# An antibody Fv against an Entamoeba histolytica vacuolar protein sorting protein

The binder covers a face of β-strands and adjoining loops on the vacuolar protein sorting protein of Entamoeba histolytica. This surface offers a patch of isoleucines and prolines, several basic side chains, and a polar loop bearing glutamines.

Target sequence: MNDTPHQFIPIIKIISQSQKYQDDDIVKLCENYGKVGRIKALPQQENHYYISFETVEYAHAAFYGLKENKDLIVCRP

Starting Fv: VH: QVQLQQSGAELVKPGASVKISCKASGVTFTSNLFNWVKQRPGKGLEWIGQINPGNGKTNYNGKFKGKATLTADKSSSTAYMQLSSLSSEDSAVYFCARLNAYTPILGMDYWGQGTSVTVSS VL: DIQMTQTTSSLSASLGDRVTISCRASQDIRDDLNWYQQKPDGTVKLLIYYAKFLYSGVPSRFSGSGSGTDYSLTISNLEQEDIATYFCQQVDDDPWTFGGGTKLEIK

Structure prediction before any mutation:
């Protein structure tokens, strides 16, 4: 278990393990937990997404909520 | 501890090519993206491009397309940059820097020591 | 390309001072800005990521602030080891670009 959750930043990383999600789908999944600021992807990292939230609390909720989705790997810094 | 060890200084003639190496240790090589940065005295820093050793894909600053070629060798955990058709404007210190592919923060948190390239006639 | 401007190229201050280094982007970069320290020996270290978050191991006297196009790095209680050149970098859009740097000297 990670011992520094209170230093959580307003960004999470999502790796999509299936081709059924587009950028808009990832944003919609994240919006269930709070206002999304942006979605970012690097051209050289297929299916890897960085999602910023308006607050750290929203990102924290999304991290734990989206970990339940078997099609996603959800990471935090 | 993460270390990026770059190859030594190069003194080369105009028109030649040079290949700079950046050996990574203390990390899983394919879990990182490797960036290259140019620094000329008084000119600040310029991002050259990035390579993903996991899939071989690159992304170049358009100013360096045709000048720089980025490659990586997984077996030696070494990233490379080749500079071609060298001119005096290519004289600089060149850094490699890693970005952790699994950290949502896209900062270059470990840098090599730099490689000085001097192009002289 | 997004232009990053650090209008102050060099700055002189005394030990214990508080200094602020400015960085302006040519467009909104949505907080996607990093600060780096380059020591006189050439060593480069990450200080601040995502505009305001302190990288692990960086002293708390460093802080970042700003939004949109205007960003700042603040160093409180200056120490001798803070002699360096400081660069901002945007990572919002390709190509990634750096500010011109601000050289900090301690008198």
């Amino acid at each position: 278990m990670n011992d520094t959750p209170h230093q959580f930043i307003p960004i999470i990383k999502i790796i999509s393990q299936s081709q059924k999600y587009q950028d808009d789908d990832i944003v919609k999944l994240c919006e269930n937990y709070g206002k999304v600021g942006r979605i970012k992807a690097l051209p050289q990292q297929e299916n890897h997404y960085y999602i910023s939230f308006e607050t750290v609390e929203y990102a924290h909720a999304a991290f734990y909520g989206l970990k339940e989705n078997k099609d996603l790997i959800v990471c935090r810094p | 501890q993460v270390q990026l060890q770059q190859s030594g200084a190069e003194l080369v003639k105009p028109g030649a090519s040079v290949k700079i190496s950046c050996k990574a240790s203390g990390v899983t090589f394919t879990s990182n993206l490797f960036n290259w940065v140019k620094q000329r005295p008084g000119k600040g820093l310029e991002w050259i491009g990035q390579i993903n050793p996991g899939n071989g894909k690159t992304n170049y600053n358009g100013k360096f397309k045709g000048k720089a070629t980025l490659t990586a060798d997984k077996s030696s955990s070494t990233a490379y940059m080749q500079l071609s058709s060298l001119s005096s404007e290519d004289s600089a210190v060149y850094f490699c820097a890693r970005l952790n592919a699994y950290t949502p923060i896209l900062g270059m948190d470990y840098w090599g020591q730099g490689t000085s390239v001097t192009v002289s006639s | 390309d997004i232009q990053m401007t650090q209008t102050t190229s060099s700055l002189s201050a005394s030990l214990g001072d508080r200094v602020t280094i400015s960085c302006r982007a040519s467009q909104d970069i949505r907080d996607d800005l990093n600060w780096y320290q380059q020591k006189p020996d050439g060593t480069v270290k990450l200080l601040i990521y995502y505009a305001k978050f302190l990288y692990s191991g960086v002293p708390s006297r460093f802080s970042g602030s700003g939004s949109g196009t205007d960003y700042s790095l603040t160093i409180s209680n200056l120490e001798q080891e803070d002699i360096a050149t400081y660069f901002c970098q945007q990572v919002d859009d390709d190509p990634w670009t750096f500010g011109g740097g601000t050289k900090l000297e301690i008198k």

All structures and binding outcomes here are computed predictions, and none is measured in an assay. Numbering runs sequentially along each chain, not by an antibody scheme. Binder residues are marked VH or VL, and all others belong to the target. Each design is built on and compared with the best so far, called the reference.

At the start, CDR-H1 and CDR-H2 hold target Gln44 and Gln45, while CDR-H3 lies across the strands. CDR-L2 covers Ile9 to Ile11, and VL aspartates pair with Arg38 and Lys40.

## The CDR3 loops and their surroundings

With VH Y102R, the predicted grip on the target is looser than before. VH Tyr102 rests against target Ile15, whereas the arginine variant cannot be placed with confidence. A positive charge probably suits this hydrophobic spot near Lys13 poorly.

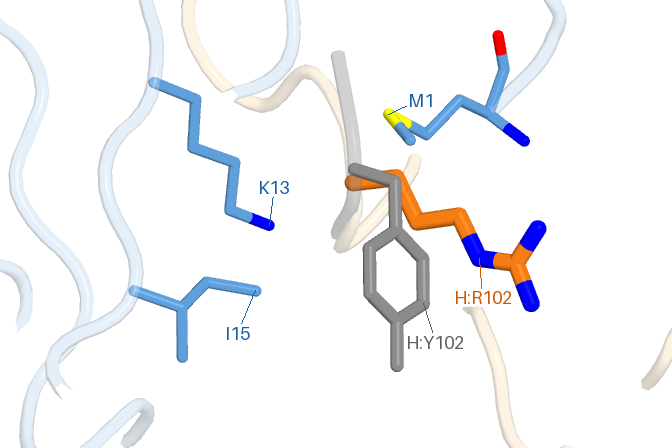
VH Y102R, with the old side chain in gray, the new one in orange, and target Met1, Lys13 and Ile15 in blue. Dashes in these pictures mark polar contacts in a single prediction; the discussion ignores those that don't recur across predictions.

Once VL W96S is introduced, the modelled interaction persists about unaltered, and the reference stays. The CDR-L3 tryptophan only grazes Leu42, and serine finds no steady partner. Some VH contacts with Gln44 and Gln45 also disappear, without evident cost.

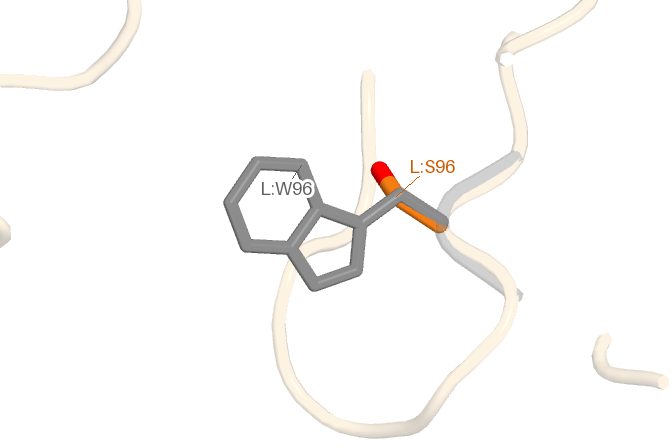
VL W96S, with the old binder laid onto the new pose and no target residue near enough to draw.

VH N59H, VH L106G and VL F53L, placed together in the reference, shift predicted binding unfavorably. Of the original residues, only VL Phe53 is well packed, against Ile9 and Pro10. Losing its ring or making CDR-H3 more flexible could matter, but no reliable pose emerges to show which.

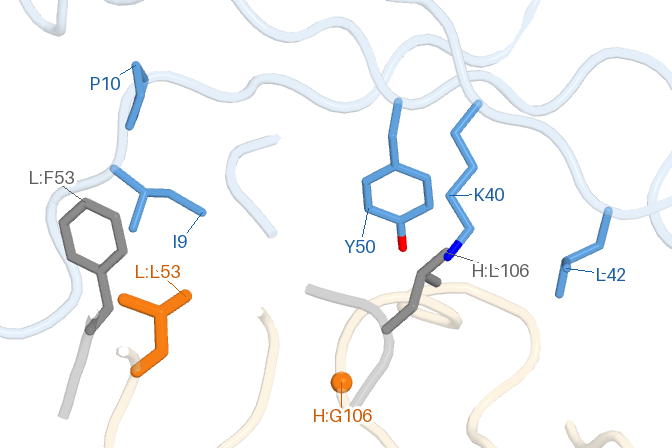
VL F53L and VH L106G, with target Ile9, Pro10, Lys40, Leu42 and Tyr50.

The VH Y102P variant's computed grip is far tighter, and it becomes the reference. Proline gives up the Ile15 packing and only brushes Lys13 and Cys75. Elsewhere, VL Tyr50 gains a hydrogen bond to Ser52, and VL Asp92 trades its Arg38 salt bridge for a backbone hydrogen bond to Lys40. Since proline restricts the backbone, the benefit may come from loop shape.

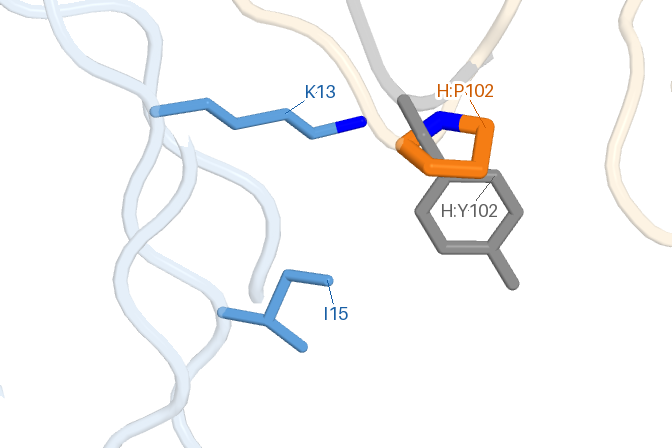
VH Y102P beside target Lys13 and Ile15.

## The hydrophobic patch and the glutamine loop

Once VH P102Y, VL F53Y and VL V91T are introduced, the predicted interaction weakens greatly. VH Tyr102 packs against Ile15 and His48, VL Tyr53 adds Gln7, and VL Thr91 keeps the backbone bond to Lys40. However, VH Pro104 leaves Lys13 and the Ser52 contacts vanish. Removing the proline is a plausible cause, though it is not isolated here.

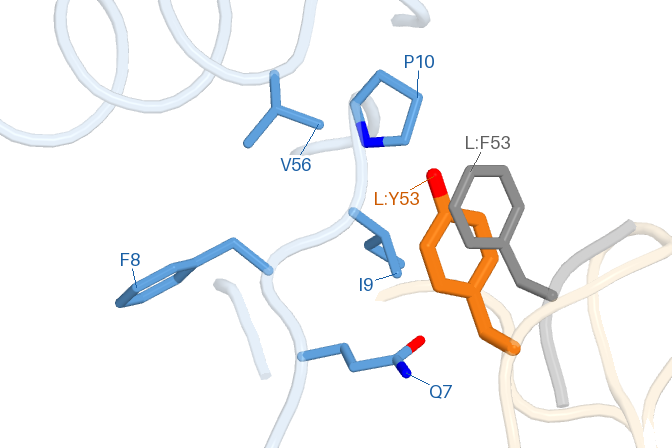
VL F53Y with target Gln7, Ile9, Pro10 and Val56.

Placing VH Q50R, VH L106V and VL Y49R in the reference shifts modelled binding unfavorably. VH Arg50 still hydrogen-bonds to Gln44 but no longer packs there, and VH Val106 loses Lys40. In the framework, VL Arg49 scarcely reaches the patch where tyrosine covered Ile9 and Ile11. Each swap sacrifices packing.

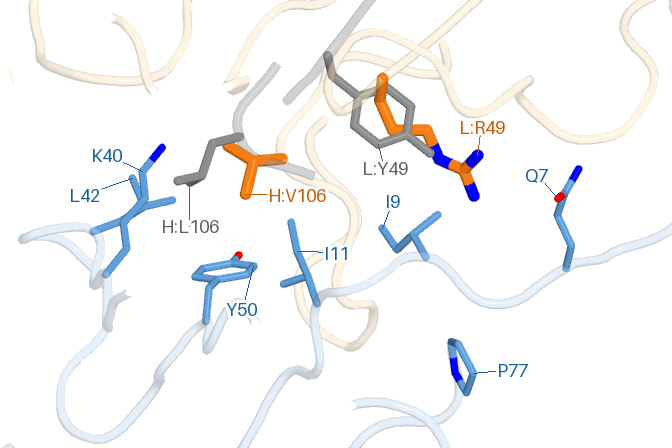
VH L106V and VL Y49R, with target Ile9, Ile11, Lys40 and Tyr50.

The VH L33T variant's expected grip is far looser. In CDR-H1, VH Leu33 lies against Gln45, and with threonine the complex has no dependable pose. This lone swap suggests that a short, polar side chain cannot replace leucine's packing surface, even opposite a polar residue.

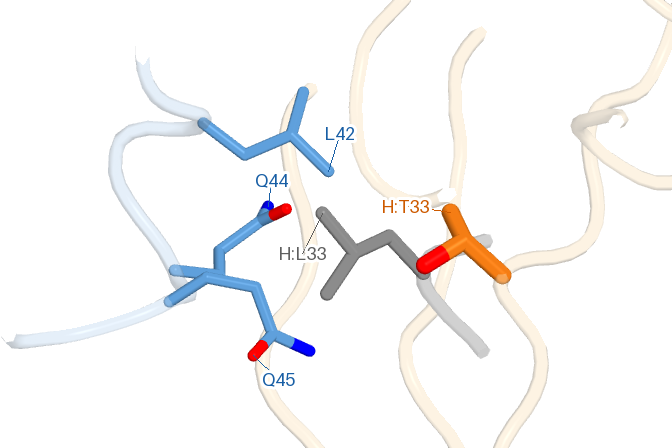
VH L33T near target Leu42, Gln44 and Gln45.

With VH L33G, VH L106K and VL D92N introduced, the computed interaction weakens sharply, and the pose is again uncertain. Glycine removes the side chain that meets Gln45, lysine brings positive charge toward Lys40, and asparagine removes negative charge from that basic area. Any of these could contribute.

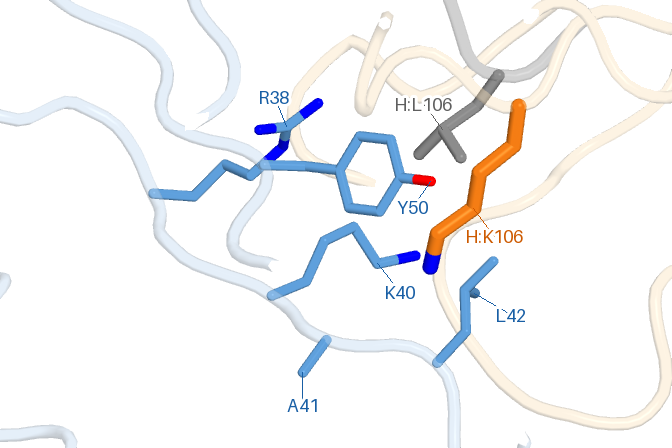
VH L106K, laid onto the earlier design's pose, with target Arg38, Lys40, Leu42 and Tyr50.

VL F53Y, placed alone in the reference, leaves predicted binding about where it was and is not kept. Either ring covers Ile9 and Pro10. VL Tyr50 loses Ser52, which suggests that this contact is dispensable.

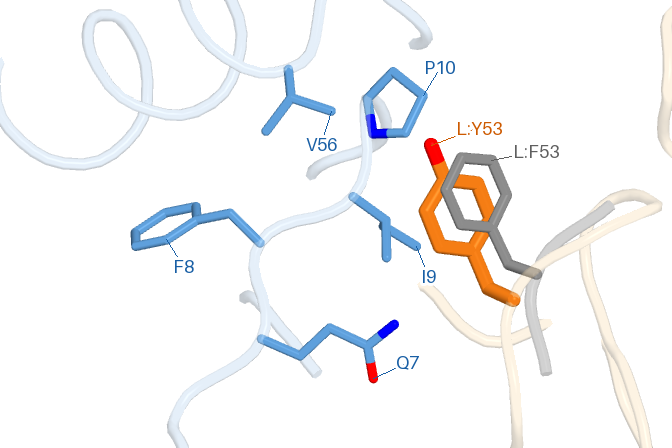
VL F53Y beside target Gln7 to Pro10 and Val56.

## CDR-H3 on the strands, and the flanking loops

With VH A101S, VH G107A and VL F53Y, the modelled grip is tighter, and all three swaps enter the reference. VH Ser101 keeps the backbone bond to Lys13 and adds a hydrogen bond to Gln45. VH Ala107 has no steady contact but may stiffen the loop, as VH Pro104 gains Ile9 and Cys75 and VH Leu106 gains Leu42. Because VL F53Y alone is neutral, the VH pair seems the likelier source.

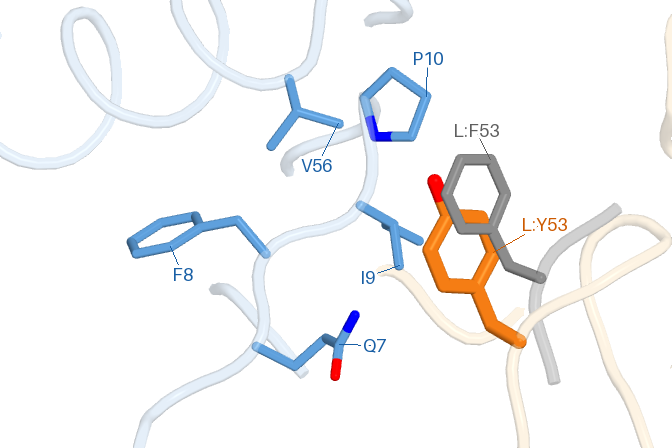
VL F53Y with target Phe8, Ile9, Pro10 and Val56.

Once VH S101L, VH T103G and VL Y53F are introduced, the predicted interaction weakens. VH Leu101 touches Gln45 but cannot replace serine's hydrogen bond. The other swapped positions keep their contacts, yet VH Pro104 and VH Ile105 lose packing along Cys75 to Pro77, perhaps because the loop sits differently.

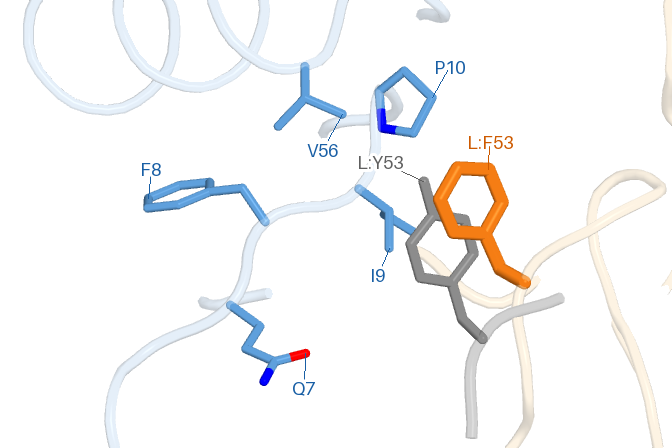
VL Y53F beside target Gln7 to Pro10 and Val56.

VH L33E, VH T103V and VL Y50L together shift computed binding very unfavorably. VH Glu33 hydrogen-bonds to Gln44 and Gln45, but VH Ser101 loses Gln45 and VH Pro104 loses Cys75 and Arg76. VH Val103 remains peripheral, and VL Leu50 still covers Pro10 and Ile11. New hydrogen bonds may not repay the cost of stripping water from a charge.

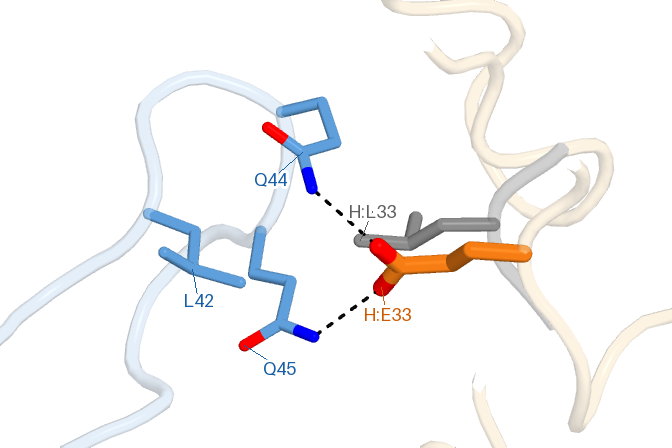
VH L33E near target Leu42, Gln44 and Gln45.

The design carrying VH P104L, VH L106M and VL R30H has a looser predicted grip. VH Pro104 nestles among Ile9, Ile11 to Lys13, and Cys75 to Pro77, whereas leucine retains only Ile9, Ile11 and Pro77. VH Met106 keeps the same partners and VL His30 hydrogen-bonds to Arg38, so the lost proline fit is the leading suspect.

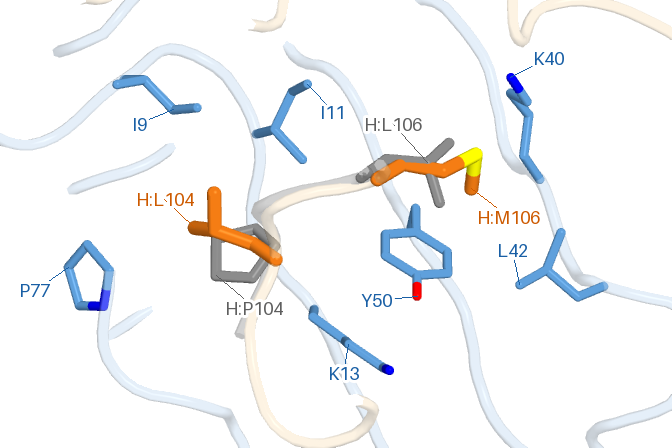
VH P104L and VH L106M, with target Ile9, Ile11, Lys13, Lys40, Leu42, Tyr50 and Pro77.

Once VH N52R, VH K57S and VL D92Y are introduced, the modelled interaction weakens greatly. VH Arg52 preserves the bond to the Gln44 backbone, but VH Asn55 loses its own. The salt bridges from VH Lys57 to Glu46 and from VL Asp92 to Arg38 both disappear, so lost charge pairing is a reasonable explanation.

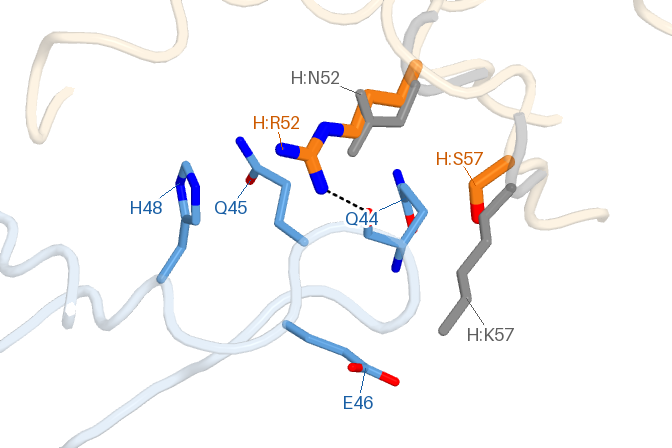
VH N52R and VH K57S, with target Gln44, Gln45, Glu46 and His48.

VH P102Y, VL I29V and VL V91T, placed in the reference, shift predicted binding favorably and are all carried forward. VH Tyr102 now lies on Ile15, Ile73 and Cys75, a nonpolar surface suited to its ring. VL Val29 makes no steady contact, VL Thr91 keeps the backbone bond to Lys40, and VL Tyr53 gains His6. The earlier design with VH P102Y lacks only VH Ser101, VH Ala107 and VL Val29, so these surroundings may determine how well tyrosine fits.

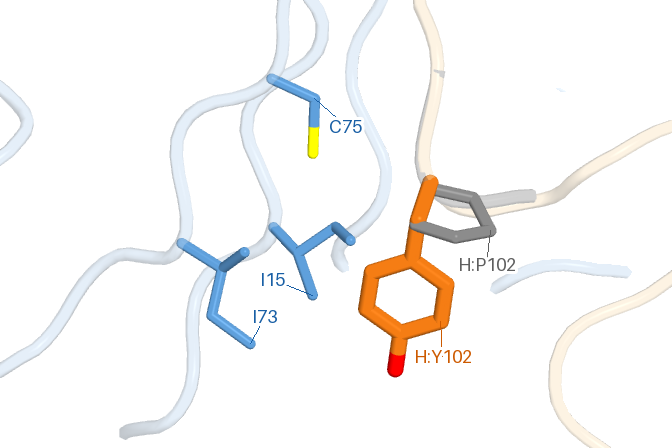
VH P102Y with target Ile15, Ile73 and Cys75.

## The VL side and the basic patch

With VH Y102D, VL Y53F and VL T91G, the expected grip is looser. VH Asp102 merely skims the surface that tyrosine covered, VL Phe53 loses His6, and CDR-H3 loses packing along Cys75 to Pro77. VL Gly91 retains the Lys40 bond, which needs no side chain. The reduced packing probably explains the decline.

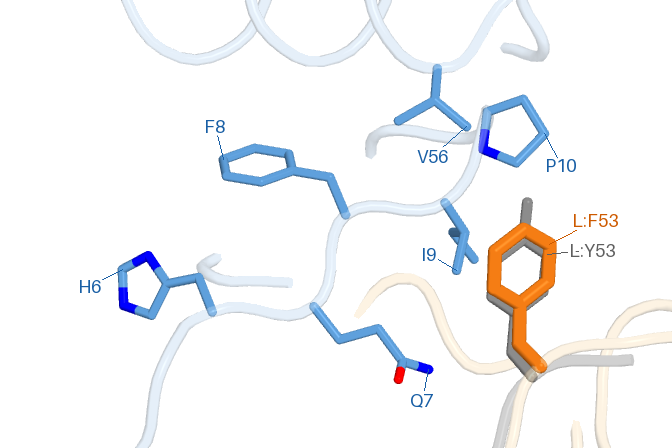
VL Y53F beside target His6 to Pro10 and Val56.

Once VL R30E is introduced, the predicted interaction persists essentially unaltered, and the reference stays. Glutamate replaces a like-charge approach to Arg38 with a salt bridge, keeping the packing and backbone bond. The contacts do not explain why this brings no gain.

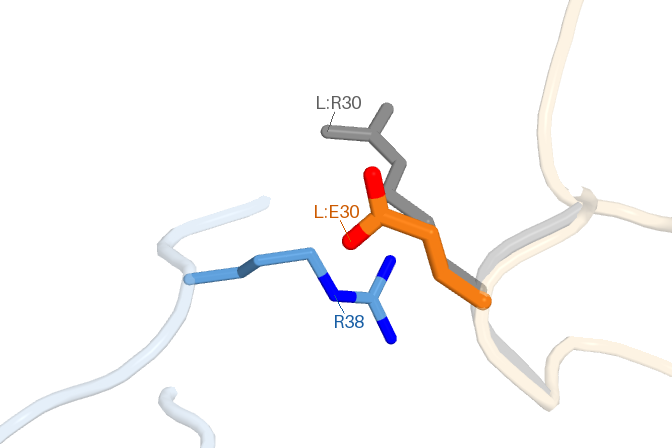
VL R30E beside target Arg38.

## The whole interface

The best design carries VH A101S and G107A with VL I29V, F53Y and V91T. Its modelled interface is confident, and it is predicted to bind far better than the start.

Its sequence: VH: QVQLQQSGAELVKPGASVKISCKASGVTFTSNLFNWVKQRPGKGLEWIGQINPGNGKTNYNGKFKGKATLTADKSSSTAYMQLSSLSSEDSAVYFCARLNSYTPILAMDYWGQGTSVTVSS VL: DIQMTQTTSSLSASLGDRVTISCRASQDVRDDLNWYQQKPDGTVKLLIYYAKYLYSGVPSRFSGSGSGTDYSLTISNLEQEDIATYFCQQTDDDPWTFGGGTKLEIK

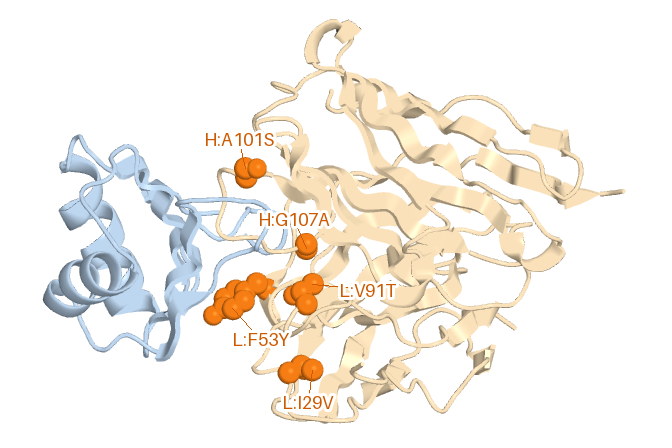
The final complex, with the target in pale blue, the binder in pale orange, and side chains that differ from the start as orange spheres.

On the strands, the predictions favor a closely fitted CDR-H3: small, polar VH Ser101 between Lys13 and Gln45, compact VH Pro104, and VH Leu106 against Lys40, Leu42 and target Tyr50. VH position 102 takes proline or tyrosine depending on its surroundings. Aromatic rings at VL 49, 50 and 53 suit the patch from Ile9 to Ile11.

At the glutamine loop, the predictions favor VH Leu33 for packing, VH Gln50, Asn52 and Asn55 for hydrogen bonds, and VH Lys57 opposite Glu46. VL Asp32 and Asp92 complement the basic patch, while VL 30 and 96 tolerate the single swaps tried.

They disfavor shortening VH Leu33, putting charges at packing positions, replacing VH Pro104 with a bulkier residue, and removing the existing salt bridges. Of these warnings, only VH L33T and VH Y102R rest on single swaps, and the rest are inferred from combinations.